The target is a DUF6314 domain-containing protein from Phyllobacteriaceae.

Target sequence: MAGSLVGEWKVRRTMIDFLAGATYRFAGDAVVTENAFTEHGTMRIGSHEMPASRRYRLEPGEGSMRILHADGRDFIELEPEAAQTVRHLCGADLYVGHFFFRGLDEWAEAWRVTGPRKNYASLGRFRRFNA

Starting minibinder sequence: MRRLREDGLVVIYSENVDDKFVILVPREDTDDPSLLLVNKRSGRVKLVDSEEEESEDFSDVFDGSEDRAIRIALRFLRRRLARR

Backbone model:
Amino acid sequence: MAGSLVGEWKVRRTMIDFLAGATYRFAGDAVVTENAFTEHGTMRIGSHEMPASRRYRLEPGEGSMRILHADGRDFIELEPEAAQTVRHLCGADLYVGHFFFRGLDEWAEAWRVTGPRKNYASLGRFRRFNA
Amino acid sequence: MRRLREDGLVVIYSENVDDKFVILVPREDTDDPSLLLVNKRSGRVKLVDSEEEESEDFSDVFDGSEDRAIRIALRFLRRRLARR
């Protein structure tokens, strides 16, 4: 699982924010190493563009991969399954994620996030660069 | 969260959110997973993750229920997959 994701990825993501009543679109790149996921790109809402990034730490396990926040707090764990659901409770915010892997060169993540100050859904698509 | 299988497509979840139903359909074997919105009043189905505005109006067959919203969303997606 973890080793198969190492490399460079082209990323497109759409997020629907139900509280703000807005749709955000992200385009960028991600780099996955044995111990890190980093993503940089541009977030767009209407005619406004802004830089956006996110980072996670990765800890490979026996066939699985732990994903942690940049500060080391636990987030989720991915299993060697082509389709899976993960859940994470961050304070009062519930993150439900769905991961889809197709071969070695494509994956997608869908998130549904609900909480006192959060209500959004997103779908991100990853395609291996130069694949 | 609901699962509905129709014509080889499986709904991972559907949710009632404000004036819309939000529906996630996983990939079968040839396309990416799809995130769709169905307007509760009109039955207008919109594909969220397309850069081009892709939508279709199902007002003539929509009854406002979540079950029907799922069915028109899958019909919309199936017709698009068949054109590819």

All structures and binding effects described here come from computation, not experiment.

Round 1 puts glutamate in place of the binder's Asn39, a strand residue with no steady target contact. Introduced into the starting design, the swap produces a predicted gain in binding, and the variant becomes the running best. Glu39 makes no steady contact either, and the binder's Glu15 stops packing against the target's Arg112 while keeping their salt bridge. The contacts do not explain the gain.

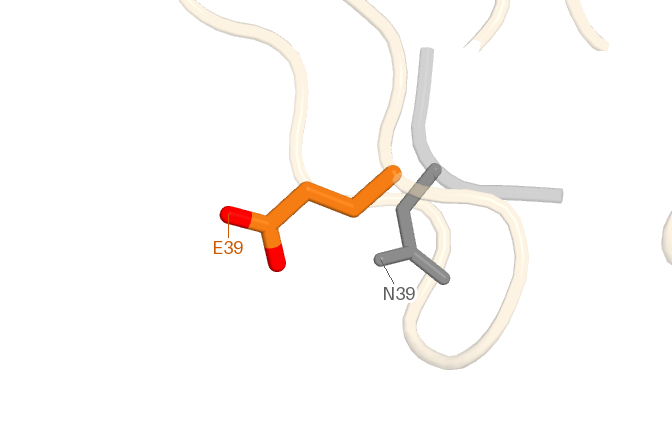
Glutamate in place of Asn39, with the old side chain gray and the new one orange; target residues, blue in these close-ups, are too distant to appear. Only one of the repeated predictions is pictured each time, with dashes for its possible hydrogen bonds; the text follows the consensus of the predictions, so the two can differ.

Round 2 tries histidine in place of Glu15, isoleucine in place of Val22 and phenylalanine in place of Leu35. The old residues respectively pair with the target's Arg112, touch its Phe18 and lie against its Ala121, Ser122 and Leu123. The combination likely disfavors complex formation and is dropped. His15 only packs on Arg112, Ile22 adds contact with Arg112, and Phe35 also reaches the target's Ile16. The extra packing may not repay the lost salt bridge, but no swap is tested alone.

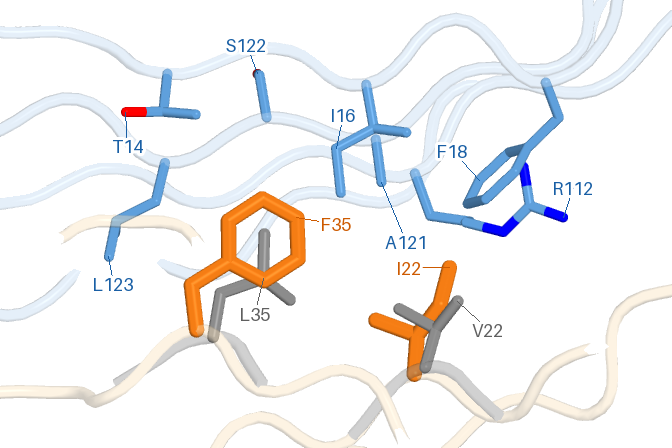
Phenylalanine in place of Leu35 and isoleucine in place of Val22, with target Ile16, Phe18, Arg112 and Leu123.

Round 3 places arginine in place of Glu15, the partner of the target's Arg112. The variant is predicted to bind far less tightly than the running best. It has no reliable bound position, plausibly because an attractive charge pair has become a repulsive one.

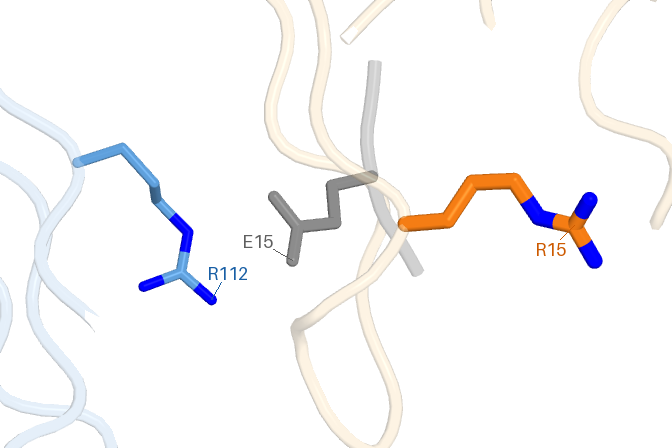
Arginine in place of Glu15, with target Arg112.

Round 4 tests glutamine in place of Asp32, which forms a salt bridge with the target's Arg125. Introduced into the running best, it produces a large predicted loss in binding. Gln32 still hydrogen-bonds to Arg125, suggesting that a longer, neutral side chain is a poor substitute for the carboxylate.

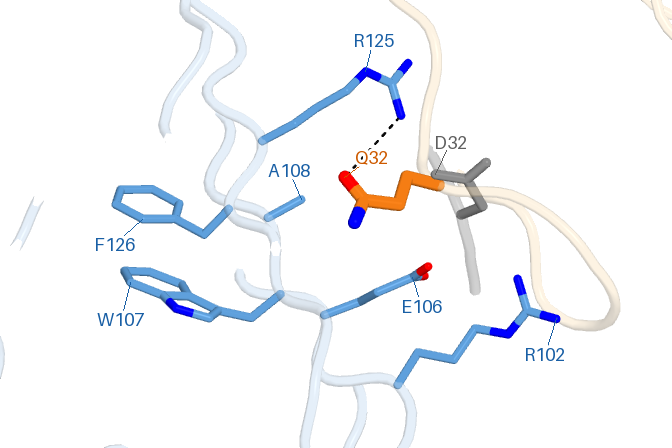
Glutamine in place of Asp32, with target Arg102, Glu106 and Arg125.

Round 5 uses methionine in place of Tyr13, which rests against the target's His98 and Arg112. The swap likely leaves complex formation about unaffected and is not kept. Met13 touches only Arg112, and the binder's Glu15 resumes packing there. A flexible chain can apparently stand in for the ring.

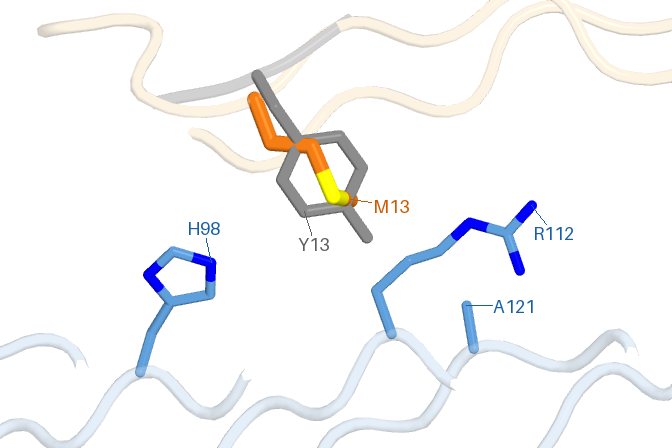
Methionine in place of Tyr13, with target His98, Arg112 and Ala121.

Round 6 combines tyrosine in place of Val22, phenylalanine in place of Leu35 and isoleucine in place of Glu53. Val22 meets the target's Phe18, Leu35 covers its Ala121 to Leu123, and Glu53 pairs with its Arg25. The variant is expected to bind far less tightly than the running best. No convincing complex emerges; crowding by the rings or loss of the salt bridge could be responsible.

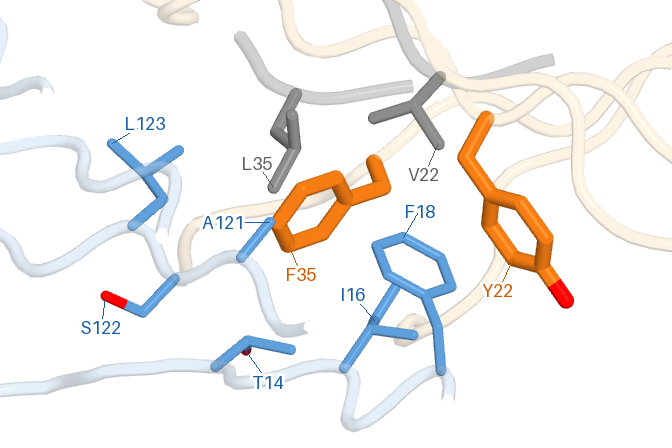
Phenylalanine in place of Leu35 and tyrosine in place of Val22, with target Ile16, Phe18 and Leu123.

Round 7 brings valine in place of Leu35, tyrosine in place of Lys46 and isoleucine in place of Val48. Leu35 lies on the target's Ala121 to Leu123, Lys46 has no steady partner, and Val48 touches the target's Thr14 and Ile16. Together the swaps produce a large predicted loss in binding. The binder's placement becomes uncertain. Valine may fit leucine's site poorly, though the other swaps could matter as much.

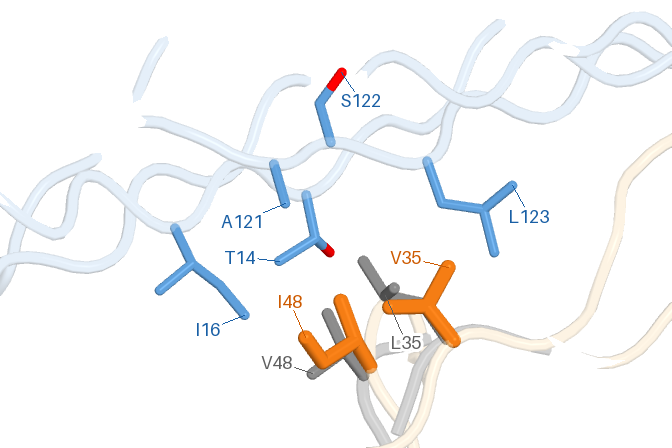
Valine in place of Leu35 and isoleucine in place of Val48, overlaid on the earlier complex, with target Thr14, Ile16 and Leu123.

Round 8 has alanine in place of Val17, glutamine in place of Asp32 and isoleucine in place of Pro33. Val17 touches the target's Phe18, and Asp32 pairs with its Arg125. Pro33 nestles against the target's Phe100, Ala108 and Leu123, with a backbone hydrogen bond to Arg125. The set likely disfavors complex formation strongly, and no dependable arrangement is found. Gln32 is costly by itself in round 4, so it may suffice as an explanation.

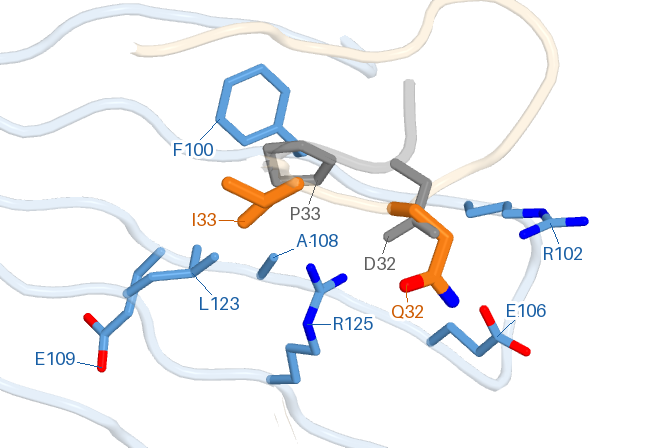
Isoleucine in place of Pro33 and glutamine in place of Asp32, overlaid on the earlier complex, with target Phe100, Ala108 and Arg125.

Round 9 tries proline in place of Glu15, asparagine in place of Val17 and isoleucine in place of Val22. The glutamate pairs with the target's Arg112, and both valines touch its Phe18. The variant is predicted to bind far less tightly than the running best, with no well-defined complex. Proline lacks a backbone NH and may disturb the strand, while asparagine is a polar neighbor for Phe18; these effects cannot be separated.

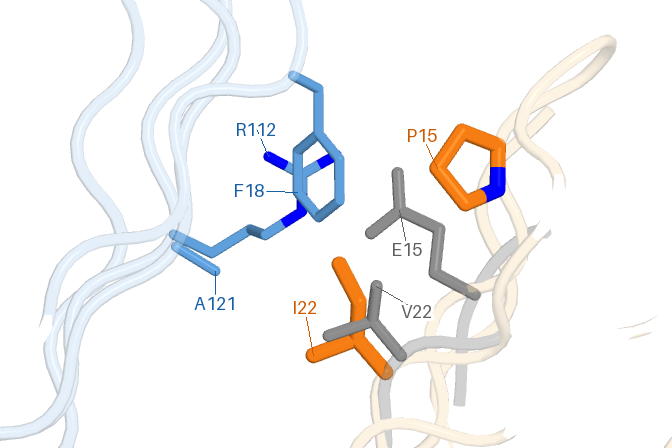
Isoleucine in place of Val22 and proline in place of Glu15, overlaid on the earlier complex, with target Phe18 and Arg112.

Round 10 puts phenylalanine in place of Leu37, which leans on the target's Ile16. Introduced into the running best, it produces a large predicted loss in binding. The binder cannot be placed with confidence, perhaps because the rigid ring is too bulky for this spot.

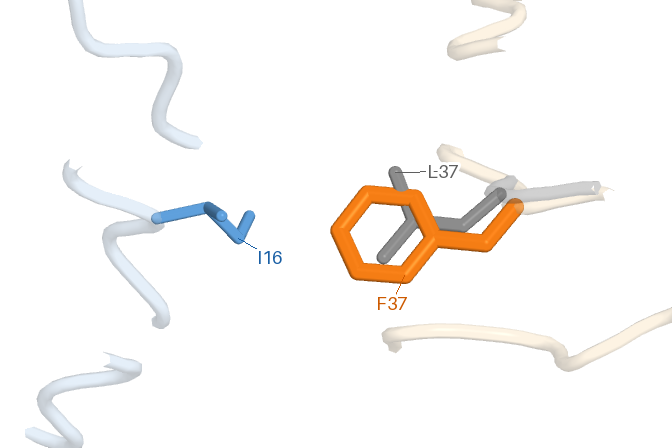
Phenylalanine in place of Leu37, with target Ile16.

Round 11 combines valine in place of Ile12, serine in place of Glu15 and leucine in place of Pro26. Ile12 touches the target's His98 and Phe100, Glu15 pairs with its Arg112, and Pro26 also meets Phe100. The combination likely favors complex formation strongly and becomes the running best. Val12 retains only His98, Ser15 both hydrogen-bonds to and packs against Arg112, and Leu26 rests on Phe100. The salt bridge is thus dispensable in this setting. Smaller side chains may let the strand sit closer, or removing proline may relax its neighbor strand, but no single swap can be credited.

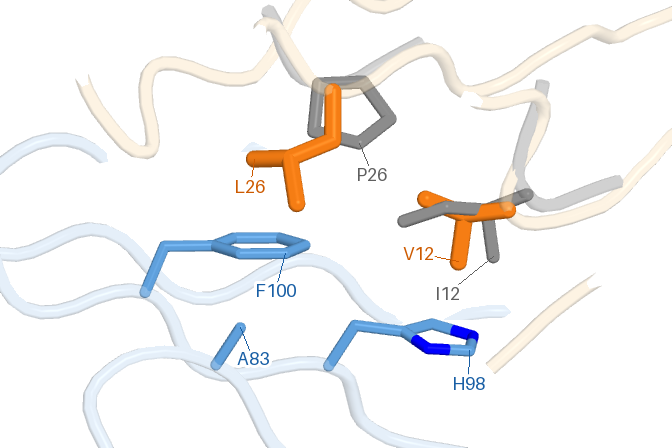
Valine in place of Ile12 and leucine in place of Pro26, with target Ala83, His98 and Phe100.

Round 12 tests alanine in place of Val17, a neighbor of the target's Phe18. The variant is predicted to bind about as tightly as the running best and is not kept. Ala17 still reaches Phe18, so a methyl group seems sufficient. Elsewhere, the binder's Val22 gains contact with the target's Arg112, and its Val48 leaves the target's Thr14.

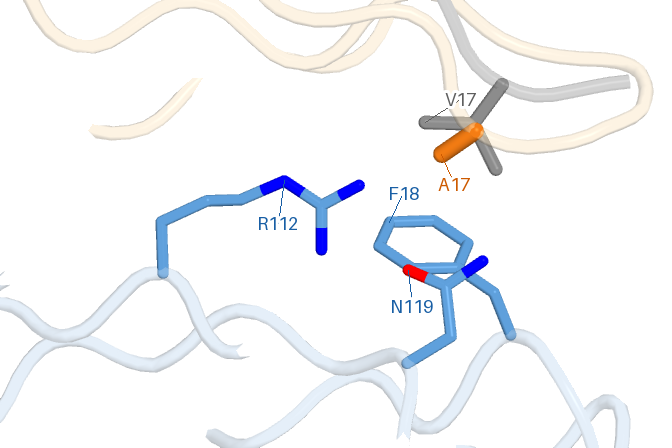
Alanine in place of Val17, with target Phe18, Arg112 and Asn119.

Round 13 uses valine in place of Leu26, lysine in place of Leu35 and glutamate in place of Asp49. Leu26 touches the target's Phe100, Leu35 its Ser122 and Leu123, and Asp49 both lies on Leu123 and pairs with the target's Arg125. Introduced into the running best, the swaps produce a large predicted loss in binding, leaving no credible docked structure. Burying lysine's charge against Leu123 is one possible cause.

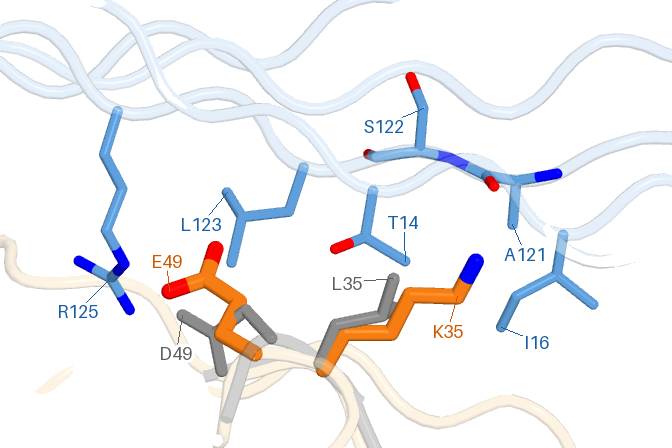
Lysine in place of Leu35 and glutamate in place of Asp49, overlaid on the earlier complex, with target Ser122, Leu123 and Arg125.

Round 14 places leucine in place of Tyr13, which contacts the target's His98 and Arg112. The swap likely disfavors complex formation strongly. Leu13 keeps only Arg112, but so does the tolerated methionine of round 5, so losing His98 is not a full explanation. Leucine's branched shape may fit less well, or the swaps adopted in round 11 may make tyrosine more important.

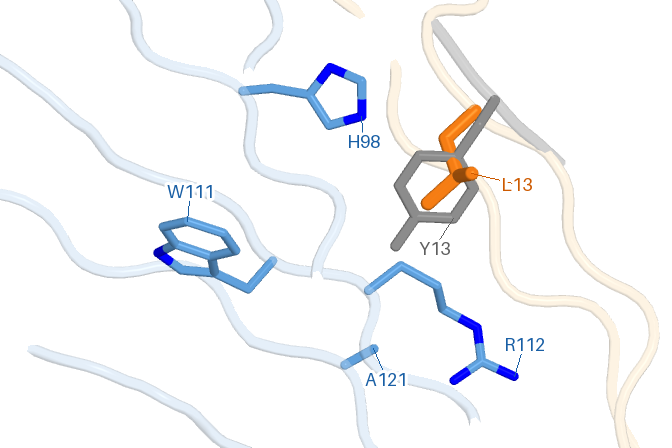
Leucine in place of Tyr13, with target His98, Trp111 and Arg112.

Round 15 has proline in place of Leu26, asparagine in place of Asp32 and isoleucine in place of Ser34. Leu26 meets the target's Phe100, Asp32 now bridges its Arg102 and Arg125, and Ser34 only grazes Arg125. The variant is expected to bind far less tightly than the running best, and its position on the target is unresolved. Neutralizing Asp32 is a plausible cause, as in round 4, although the returning proline and the isoleucine may contribute.

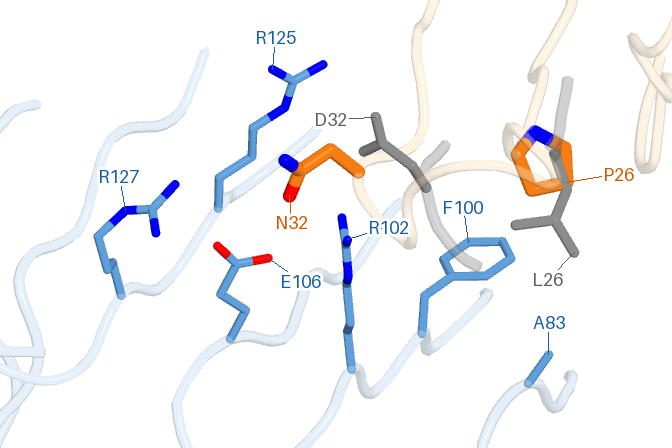
Asparagine in place of Asp32 and proline in place of Leu26, with target Phe100, Arg102 and Arg125.

Round 16 brings methionine in place of Tyr13, glutamate in place of Val48 and asparagine in place of Asp49. On the target, Tyr13 touches His98 and Arg112, Val48 touches Thr14 and Ile16, and Asp49 engages Leu123 and Arg125. Together the swaps produce a large predicted loss in binding. Met13 keeps only Arg112, Glu48 stays on Ile16 and pairs with the target's Arg25, and Asn49 merely brushes Thr14 and Arg25. The new salt bridge apparently cannot offset the combined losses, including the bridge to Arg125.

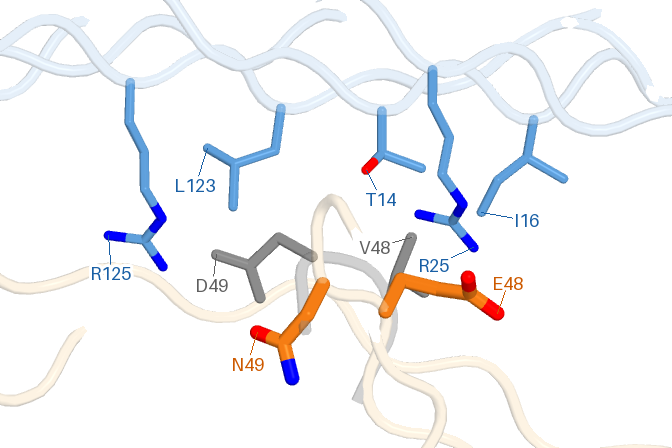
Glutamate in place of Val48 and asparagine in place of Asp49, with target Ile16, Arg25 and Arg125.

Round 17 tries isoleucine in place of Leu35, which lies against the target's Ser122 and Leu123. The swap likely disfavors complex formation strongly. Ile35 keeps Leu123 but trades Ser122 for the target's Ile16. Because the two side chains are isomers, the result suggests that shape matters here beyond hydrophobicity.

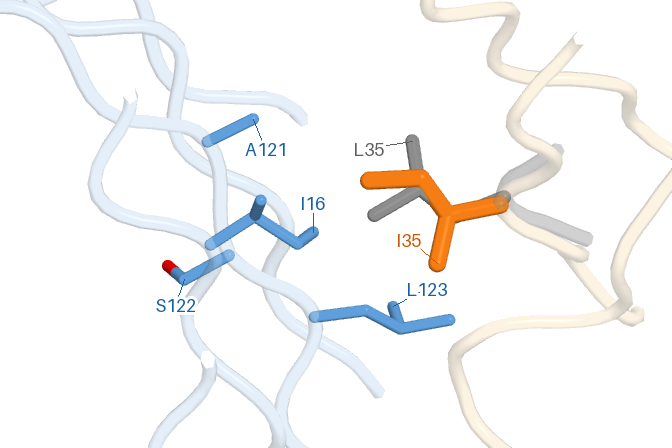
Isoleucine in place of Leu35, with target Ile16, Ser122 and Leu123.

Round 18 puts glutamine in place of Leu26, beside the target's Phe100. The variant is predicted to bind about as tightly as the running best and is not adopted. Gln26 also lies against Phe100, so this position seems not to require a fully nonpolar side chain.

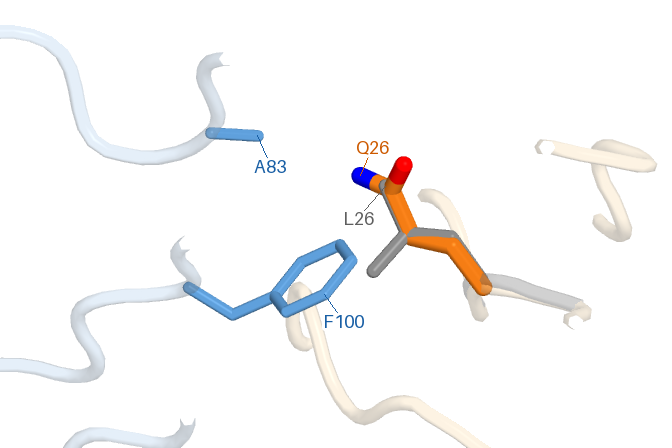
Glutamine in place of Leu26, with target Ala83 and Phe100.

Round 19 tests isoleucine in place of Leu26, again starting from its contact with the target's Phe100. The swap produces essentially no net change in predicted binding and is not kept. Ile26 has no steady target contact. The binder's Val12 picks up Phe100, and its Phe21 and Ile23 replace Val22 against the target's Phe18, while its Leu24 leaves the target's His98 and Phe100. This rearrangement may compensate for the missing contact.

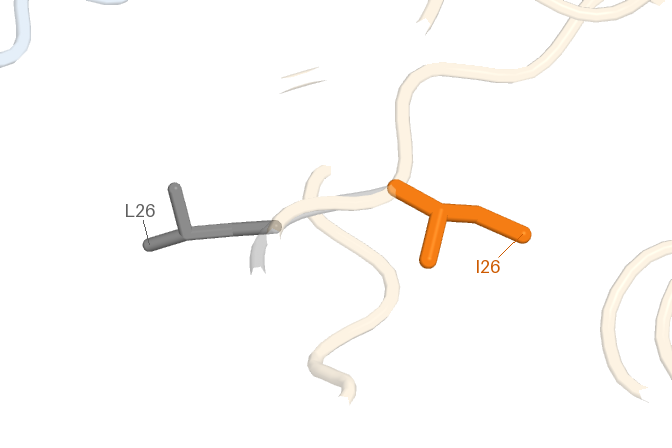
Isoleucine in place of Leu26, with the earlier binder overlaid on the new complex and no target residue near enough to draw.

The best design overall comes from round 11. It carries Val12, Ser15, Leu26 and Glu39, has a confidently modelled interface, and is predicted to bind far better than the starting design.

Final sequence: MRRLREDGLVVVYSSNVDDKFVILVLREDTDDPSLLLVEKRSGRVKLVDSEEEESEDFSDVFDGSEDRAIRIALRFLRRRLARR

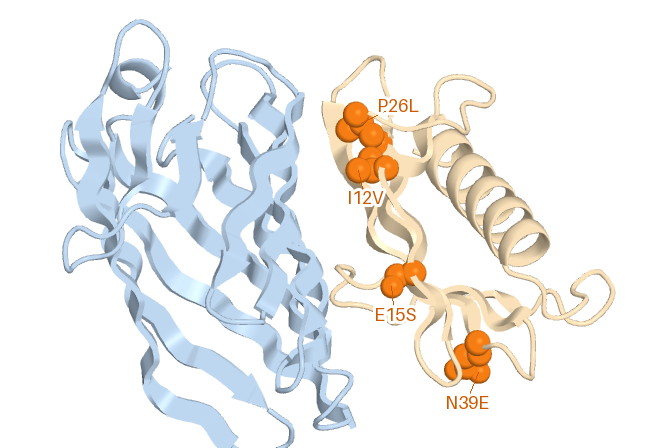
The whole final complex, with the target pale blue, the binder pale orange and the side chains that differ from the start as orange spheres.

For this target, the predictions favor closely fitted nonpolar side chains on the binder's strands, flanked by polar partners for the target's arginines. The binder's Leu24 and Pro33 cover the target surface around Phe100, with Val12 on nearby His98. Leucine is favored at binder position 35, against the target's Ser122 and Leu123, and at 37, against its Ile16 and Phe18. The binder's Val48 adds packing on the target's Thr14 and Ile16, and its Val22 on Phe18.

Among polar contacts, the predictions favor aspartate at binder position 32, facing the target's Arg102 and Arg125. Asp49 also pairs with Arg125, though it is never changed alone. Beside the target's Arg112, the favored design has Tyr13 and a small hydrogen-bonding serine at 15, the latter supported only in combination with Val12 and Leu26. Glutamate at 39 is favored without a visible contact. Binder position 17 tolerates alanine, and 26 tolerates glutamine or isoleucine. The clearest things to avoid, each predicted to be costly on its own, are leucine at 13, arginine at 15, glutamine at 32, isoleucine at 35 and phenylalanine at 37.